# Minibinder design against a Heracleum sosnowskyi transposase-associated protein

A loop tyrosine is the landmark of this site on the transposase-associated domain-containing protein from Heracleum sosnowskyi. Beside it lies a helical face of leucines and another tyrosine, bordered by charged residues. All structures and binding effects here are computed estimates that would need confirming by experiment.

Target sequence, possibly one domain of the protein: MTSDRSWVGRYRYDESKYLTEEYKNGVDSFLKFAIDRLKDEDEGLIRCPCQKCGNEYYKDPSDVRLNLYLHGIMQWYTRWDLHGEKEPRFETGTSSGNLGYNDDNI

Starting minibinder: QELRLLRRIYRAGRALLKRLAQDYKGNPKALKALESIEAYFNENYKKGLSAEQLAVGMLDIFDAYEKENPEVKNAENDFLKLVAEVMKEDEKAQ

Predicted structure:
Amino acid sequence: MTSDRSWVGRYRYDESKYLTEEYKNGVDSFLKFAIDRLKDEDEGLIRCPCQKCGNEYYKDPSDVRLNLYLHGIMQWYTRWDLHGEKEPRFETGTSSGNLGYNDDNI
Amino acid sequence: QELRLLRRIYRAGRALLKRLAQDYKGNPKALKALESIEAYFNENYKKGLSAEQLAVGMLDIFDAYEKENPEVKNAENDFLKLVAEVMKEDEKAQ
């Protein structure tokens, strides 16, 4: 279940065709997350997760903000692993009921 | 071209500022804030920013302005619509 990232899958415009406040706040949250995790070798550039760029191109955060407004974020991109989010090292939520059912070989 | 896109963003922003000044001609506080926005826009256009940098800077300024002046509504959203149209037209010209 996504918690703070449900905005990613929502339609970004209201009935007046304006960006919602939820979407603008979500973009701010993404940019802060990505900027906070920049490394020196990135030289201030982050992958652009807009639907047009598809995480394929590195751009400065200003360009990424504009692209996220103009084109929208990829609606499945709710785990930001290409921006420094760590993947779980082990399965989550399966620990107690799924112990070594037939674990004779590893 | 980058310069052509920058000029079109600038012209769209100037047109919006003119419309906002007309819309708020009876509100001196809003008009004074729009004058500050216009000065920022003109100075940054002259400094050779990229079209994206100018557009983002203006979006931020309109957002801050609306938060301080709640009687001014949708300035950032209206500018974004104009930017989106300019960017779409520029892509088709490629």

The landmark is target Tyr18, initially met by binder Asn74 in a loop and by Asn77, Asp78 and Lys81 on helix 4. Binder helix 3 lies against the target helix carrying Ser62, Asp63, Leu66 and Tyr69. Each round mutates the best design so far and is compared with it.

## Helix 3 and the neighbours of target Tyr18

Round 1 combines p.Glu52Met and p.Leu59Ser, and the interaction is predicted to lose strength against the starting design. On helix 3, binder Glu52 touches target Leu66 and sits close to the like charge of target Asp63. Methionine removes that repulsion and keeps the leucine contact. Ser59, however, only grazes target Tyr69, which Leu59 covers. Elsewhere, binder Val83 reaches target Leu70, while binder Asn77 and Leu80 lose their links to target Lys24 and Leu19, respectively.

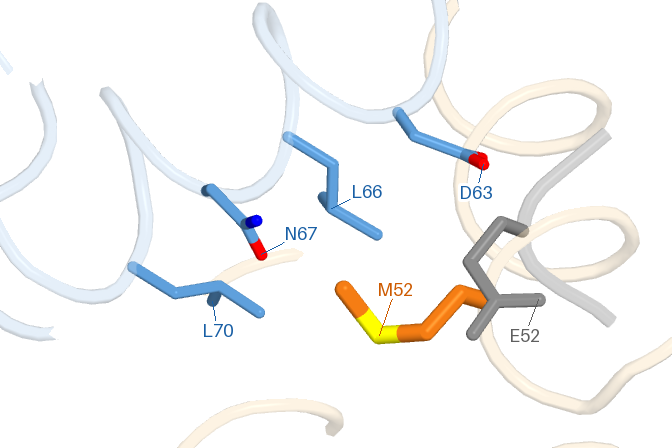
Close-up of p.Glu52Met with target Asp63, Leu66, Asn67 and Leu70, showing the old side chain in gray, the new one in orange and target residues in blue. Only one of the repeated predictions is pictured each time, with dashes for its possible hydrogen bonds; a bond that most other predictions lack is treated as absent in the text.

If you make p.Leu59Ser alone, as round 2 does, predicted binding goes down sharply. No reliable binding mode emerges. A small polar serine probably cannot replace the nonpolar surface that leucine lays against target Tyr69. The milder loss in round 1 suggests that Met52 partly offsets this mutation.

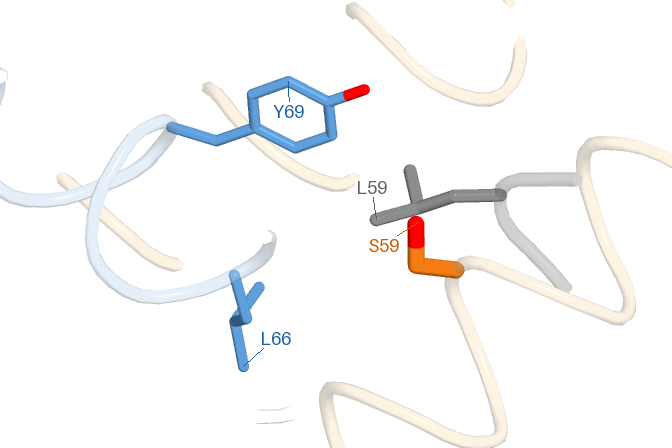
Close-up of p.Leu59Ser with target Leu66 and Tyr69.

My read on round 3, p.Leu59Ile with p.Asn74Ser, is probably a large loss in predicted affinity. The complex is too uncertain to show new contacts. Isoleucine stays hydrophobic but branches nearer the backbone, which may suit target Tyr69 poorly, while serine shortens the loop side chain resting on target Tyr18. Either could be responsible.

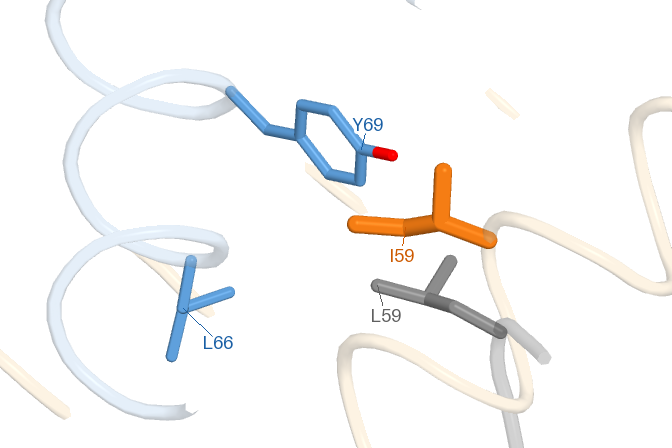
Close-up of p.Leu59Ile with target Leu66 and Tyr69.

Round 4, p.Lys81Phe: a much worse binder in the prediction. Binder Lys81 lies along target Lys17 and Tyr18 and hydrogen-bonds to the backbone of target Ser16. With phenylalanine, the binder has no dependable placement. A broad, rigid ring may be hard to accommodate against this loop.

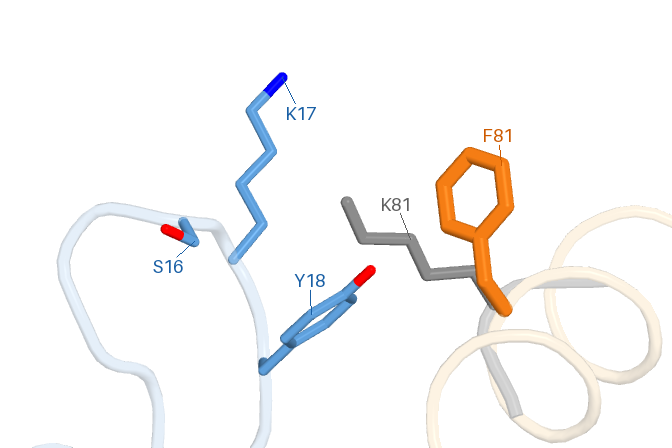
Close-up of p.Lys81Phe with target Ser16, Lys17 and Tyr18.

Round 5, p.Glu52Thr with p.Asn77Val, is worth a look because it severely impairs modelled binding. No convincing complex forms. Valine cannot make the side-chain hydrogen bond that binder Asn77 offers target Lys24, and threonine has less reach toward target Leu66 than glutamate. Both are beta-branched residues placed in helices, another possible cost, but their effects cannot be separated.

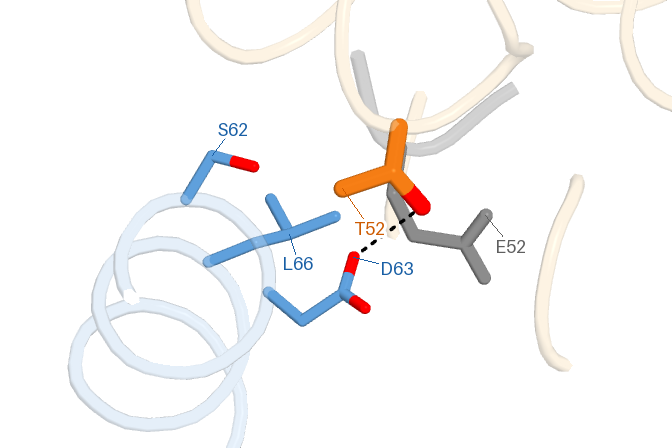
Close-up of p.Glu52Thr with target Ser62, Asp63 and Leu66.

With p.Val56Ala in place in round 6, the binder is expected to bind better. Val56 on helix 3 touches only target Ser62, whereas alanine also meets target Asp63 and Leu66. The smaller side chain probably lets the helices settle closer. Binder Asn77 trades its bond to target Lys24 for contact with Leu19, and binder Glu52 leaves target Leu66. Ala56 is carried forward.

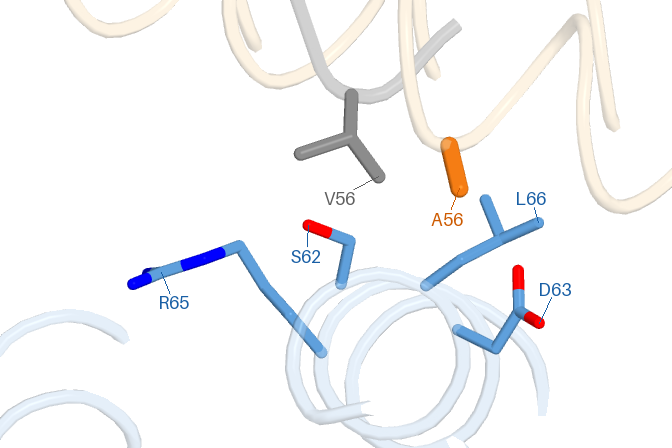
Close-up of p.Val56Ala with target Ser62, Asp63, Arg65 and Leu66.

Round 7 pairs p.Glu43Lys with p.Asn77Gln, and the modelled interaction gains strength over the best design so far. The contacts do not explain why. Position 43 on helix 2 has no lasting target contact with either charge. Gln77, like the asparagine, rests on target Tyr18 and Leu19 and hydrogen-bonds to the Leu19 backbone. Glutamine's greater preference for helices could help, but neither mutation is tested alone. Both are carried forward.

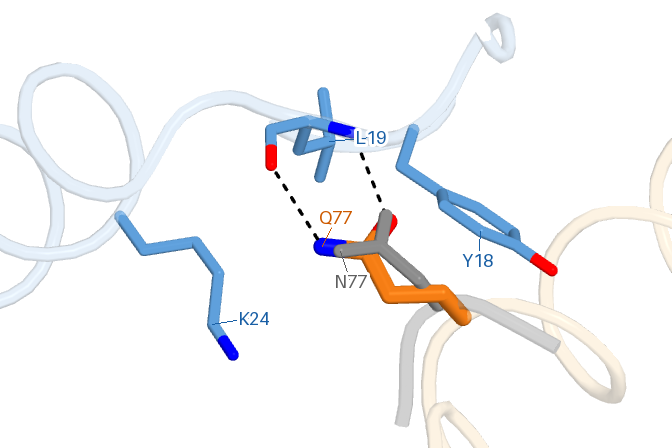
Close-up of p.Asn77Gln with target Tyr18, Leu19 and Lys24.

## Helix 4 opposite target Lys52 and Tyr69

If you make p.Glu91Tyr in round 8, predicted binding goes down. Binder Glu91, which starts out in a salt bridge with target Lys52, only brushes it in the best design so far. Tyrosine finds no stable partner, and binder Val83 loses target Leu70. The acid may supply useful attraction even without close contact.

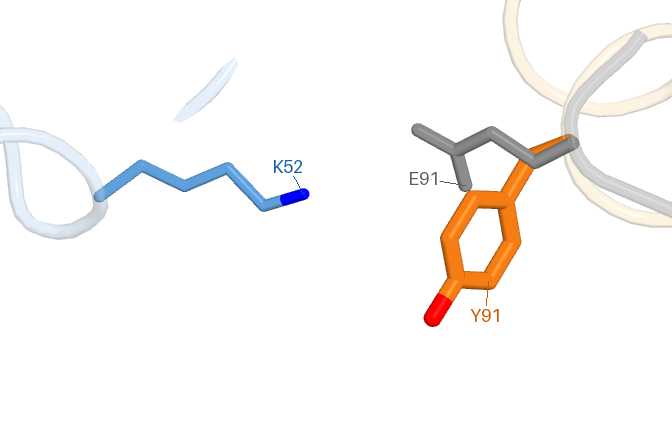
Close-up of p.Glu91Tyr with target Lys52.

For round 9, p.Glu91Leu, my read is probably a large drop in computed affinity. Leucine also makes no lasting contact. Binder Met87 reaches target Leu70, but distant binder Glu52 loses the salt bridge to target Lys59 and hydrogen bond to target Asn67 that it has acquired. Both substitutions at 91 suggest that negative charge suits the neighbourhood of target Lys52 better than nonpolar bulk.

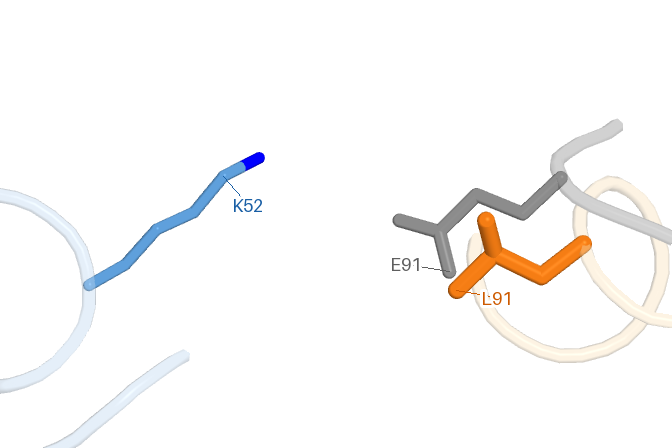
Close-up of p.Glu91Leu with target Lys52.

Round 10, p.Leu80Val: essentially no change in predicted binding. Binder Leu80 spans target Leu19, Tyr69 and Leu70, and the shorter valine keeps the latter two. Binder Glu76 exchanges its salt bridge with target Lys24 for contact with Tyr69, and binder Leu59 gains target Arg65. These changes may roughly cancel. Leu80 stays.

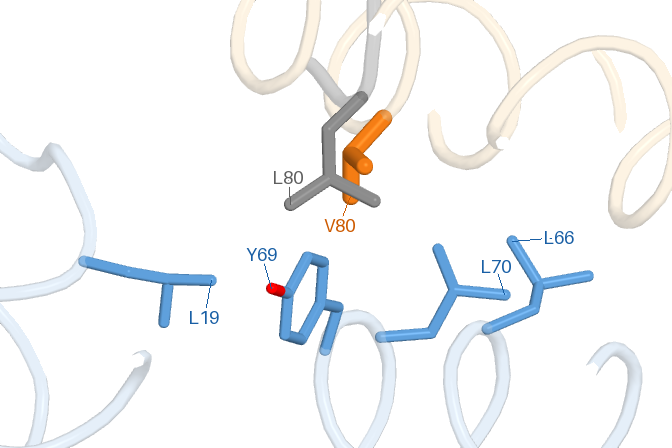
Close-up of p.Leu80Val with target Leu19, Leu66, Tyr69 and Leu70.

## The Tyr18 loop and the charged edge of helix 3

Round 11, p.Asn74Met with p.Gln77Tyr, merits attention because it greatly impairs predicted binding. Met74 hardly reaches target Tyr18. Tyr77 meets target Lys17, giving up glutamine's hold on Tyr18 and Leu19. The hydrogen bonds from binder Asp78 to target Tyr18 and binder Lys81 to target Ser16 also disappear. Binder Asp60 and Asp63 form new salt bridges with target Arg65, which apparently cannot make up for the disrupted loop contacts.

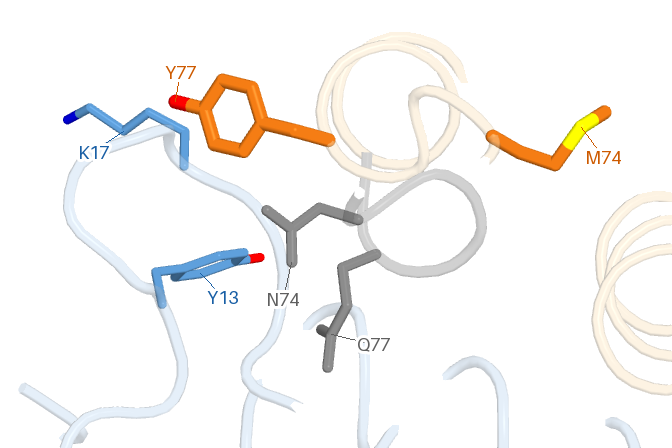
Close-up of p.Gln77Tyr and p.Asn74Met with target Tyr13 and Lys17, with the old binder laid onto the new pose.

With p.Gln77Thr and p.Asp78Val in place in round 12, the binder is expected to bind far worse. Its position on the target becomes uncertain. Threonine may be too short to reach the backbone of target Leu19, and valine cannot accept the hydrogen bond that binder Asp78 shares with target Tyr18. Both polar links are at risk, so neither mutation can be singled out.

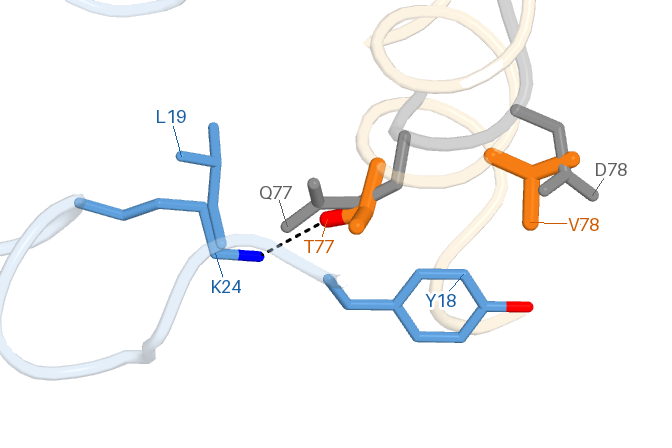
Close-up of p.Gln77Thr and p.Asp78Val with target Tyr18, Leu19 and Lys24.

Round 13 combines p.Glu52Val and p.Gln77Ile, and the computed interaction loses much of its strength. No trustworthy complex results. Valine removes the acid that pairs with target Lys59 and bonds to Asn67, while isoleucine removes the amide beside target Leu19. As in round 5, beta-branched side chains replace polar ones in two parts of the interface at once.

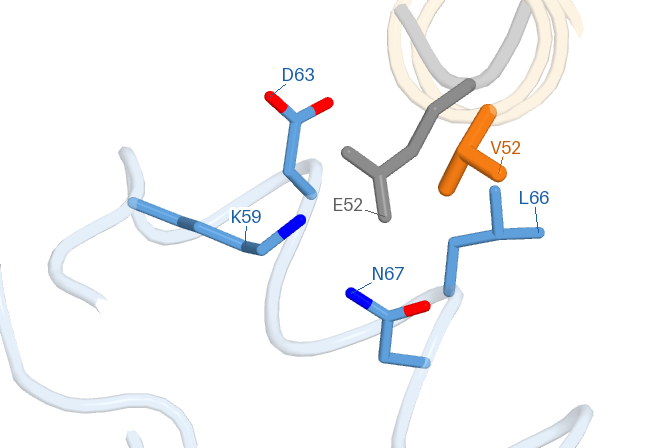
Close-up of p.Glu52Val with target Lys59, Asp63, Leu66 and Asn67, with the variant laid onto the earlier design's pose.

If you make p.Glu52Arg with p.Asn74Asp in round 14, predicted binding goes down. Arginine swaps the salt bridge to target Lys59 for one to target Asp63, keeps the Asn67 bond and touches Leu66. Binder Asp74 still rests on target Tyr18. However, binder Ala55 loses target Leu66, and binder Leu80 and Val83 lose target Leu70. That lost hydrophobic packing may outweigh the new charge pairing.

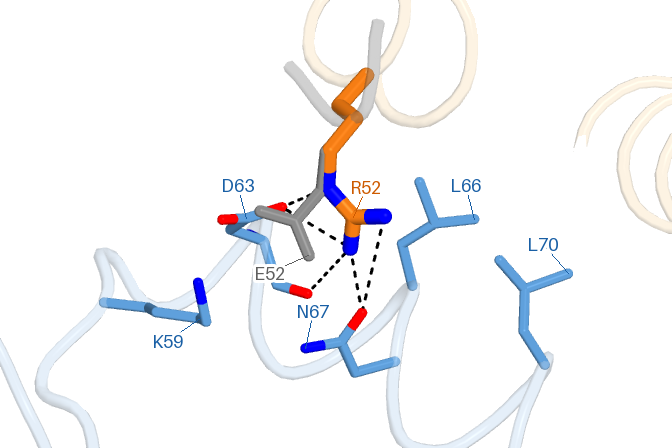
Close-up of p.Glu52Arg with target Lys59, Asp63, Leu66, Asn67 and Leu70.

My read on round 15, p.Asp60Pro with p.Lys81Ile, is probably a gain in predicted affinity. Binder Asp60 on helix 3 only skims target Ser62, and proline makes no lasting contact. Ile81 keeps target Tyr18 but gives up Lys17 and the Ser16 bond. Binder Leu80 also loses target Leu19 and Leu70, so the contacts leave the gain unexplained. A compact aliphatic group may suit Tyr18 better than phenylalanine does, or proline may reshape helix 3. Both mutations are carried forward.

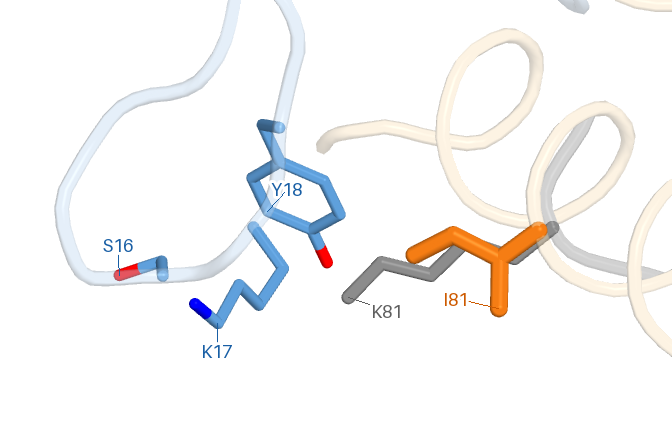
Close-up of p.Lys81Ile with target Ser16, Lys17 and Tyr18.

Round 16, p.Leu49Lys with p.Asn74Lys: a far worse binder in the model. Loop position 49 stays clear of the target with either residue, while Lys74 loses asparagine's contact with target Tyr18. The binder shifts, bringing its Ala84 and Met87 onto target Leu70. Meanwhile binder Ala56 leaves target Asp63 and Leu66, and the bridge from binder Glu52 to target Lys59 breaks. Added positive charge may sit poorly at this lysine-rimmed site.

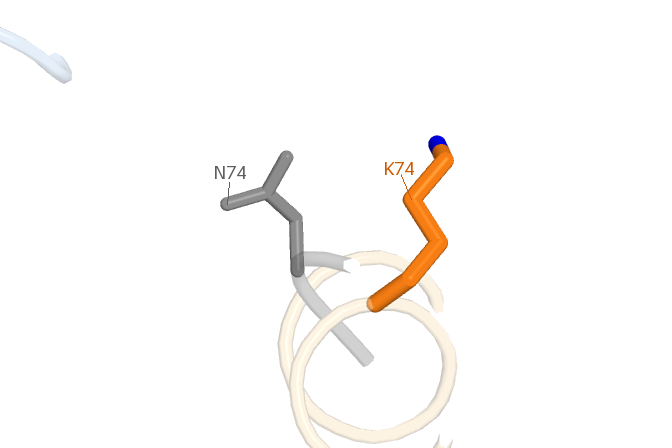
Close-up of p.Asn74Lys, with the old binder laid onto the new pose and no target residue near enough to be drawn.

Round 17, p.Asp78Leu, deserves a look because it severely impairs computed binding. No reliable placement is found. Leucine cannot reproduce the hydrogen bond between binder Asp78 and target Tyr18. This single mutation supports the inference that the tyrosine needs a polar partner here, consistent with round 12.

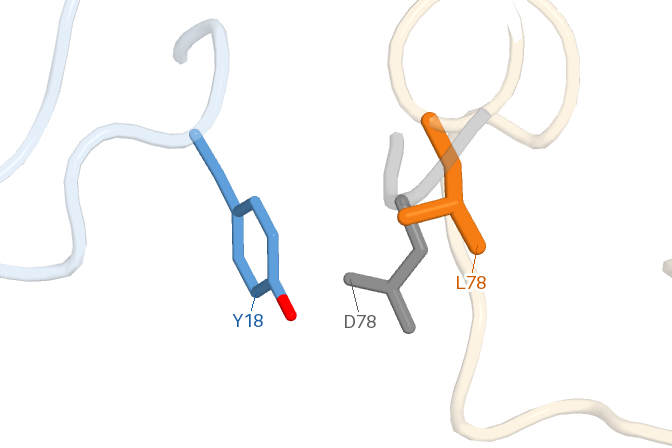
Close-up of p.Asp78Leu with target Tyr18, with the variant laid onto the earlier design's pose.

## The whole interface

The best design overall comes from round 15 and carries p.Glu43Lys, p.Val56Ala, p.Asp60Pro, p.Asn77Gln and p.Lys81Ile. It is predicted to bind far better than the start, with a confidently modelled interface.

Final sequence: QELRLLRRIYRAGRALLKRLAQDYKGNPKALKALESIEAYFNKNYKKGLSAEQLAAGMLPIFDAYEKENPEVKNAEQDFLILVAEVMKEDEKAQ

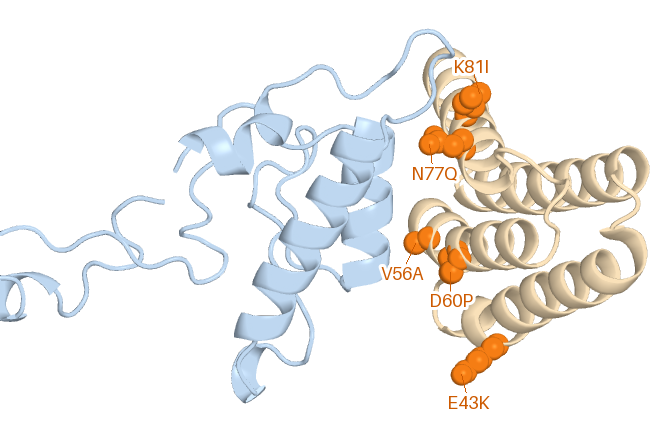
The whole final complex, with the target in pale blue, the binder in pale orange and side chains that differ from the start as orange spheres.

Around target Tyr18, the predictions favor a hydrogen-bonding acid at binder position 78, glutamine at 77 reaching the target Leu19 backbone, asparagine at 74 and isoleucine at 81. Support for Gln77 and Ile81 comes from paired mutations, and Asn74 is never changed alone.

Along the target helix, they favor small side chains facing Leu66, as with binder Ala55 and especially Ala56. Binder Leu59 and either leucine or valine at 80 cover target Tyr69, while binder Val83 meets target Leu70. At the rim, binder Glu52, Glu76 and Glu91 pair with target Lys59, Lys24 and Lys52, respectively, although Glu76's bridge is lost in round 10 without an evident net cost.

The predictions argue against serine at binder position 59, leucine at 78, phenylalanine at 81, and leucine or tyrosine at 91. Beta-branched or aromatic residues at 77 also warrant caution, though they appear only alongside other mutations. Overall, the models favor close, compact hydrophobic packing, polar partners for the target's Tyr18 loop and acids facing its lysines.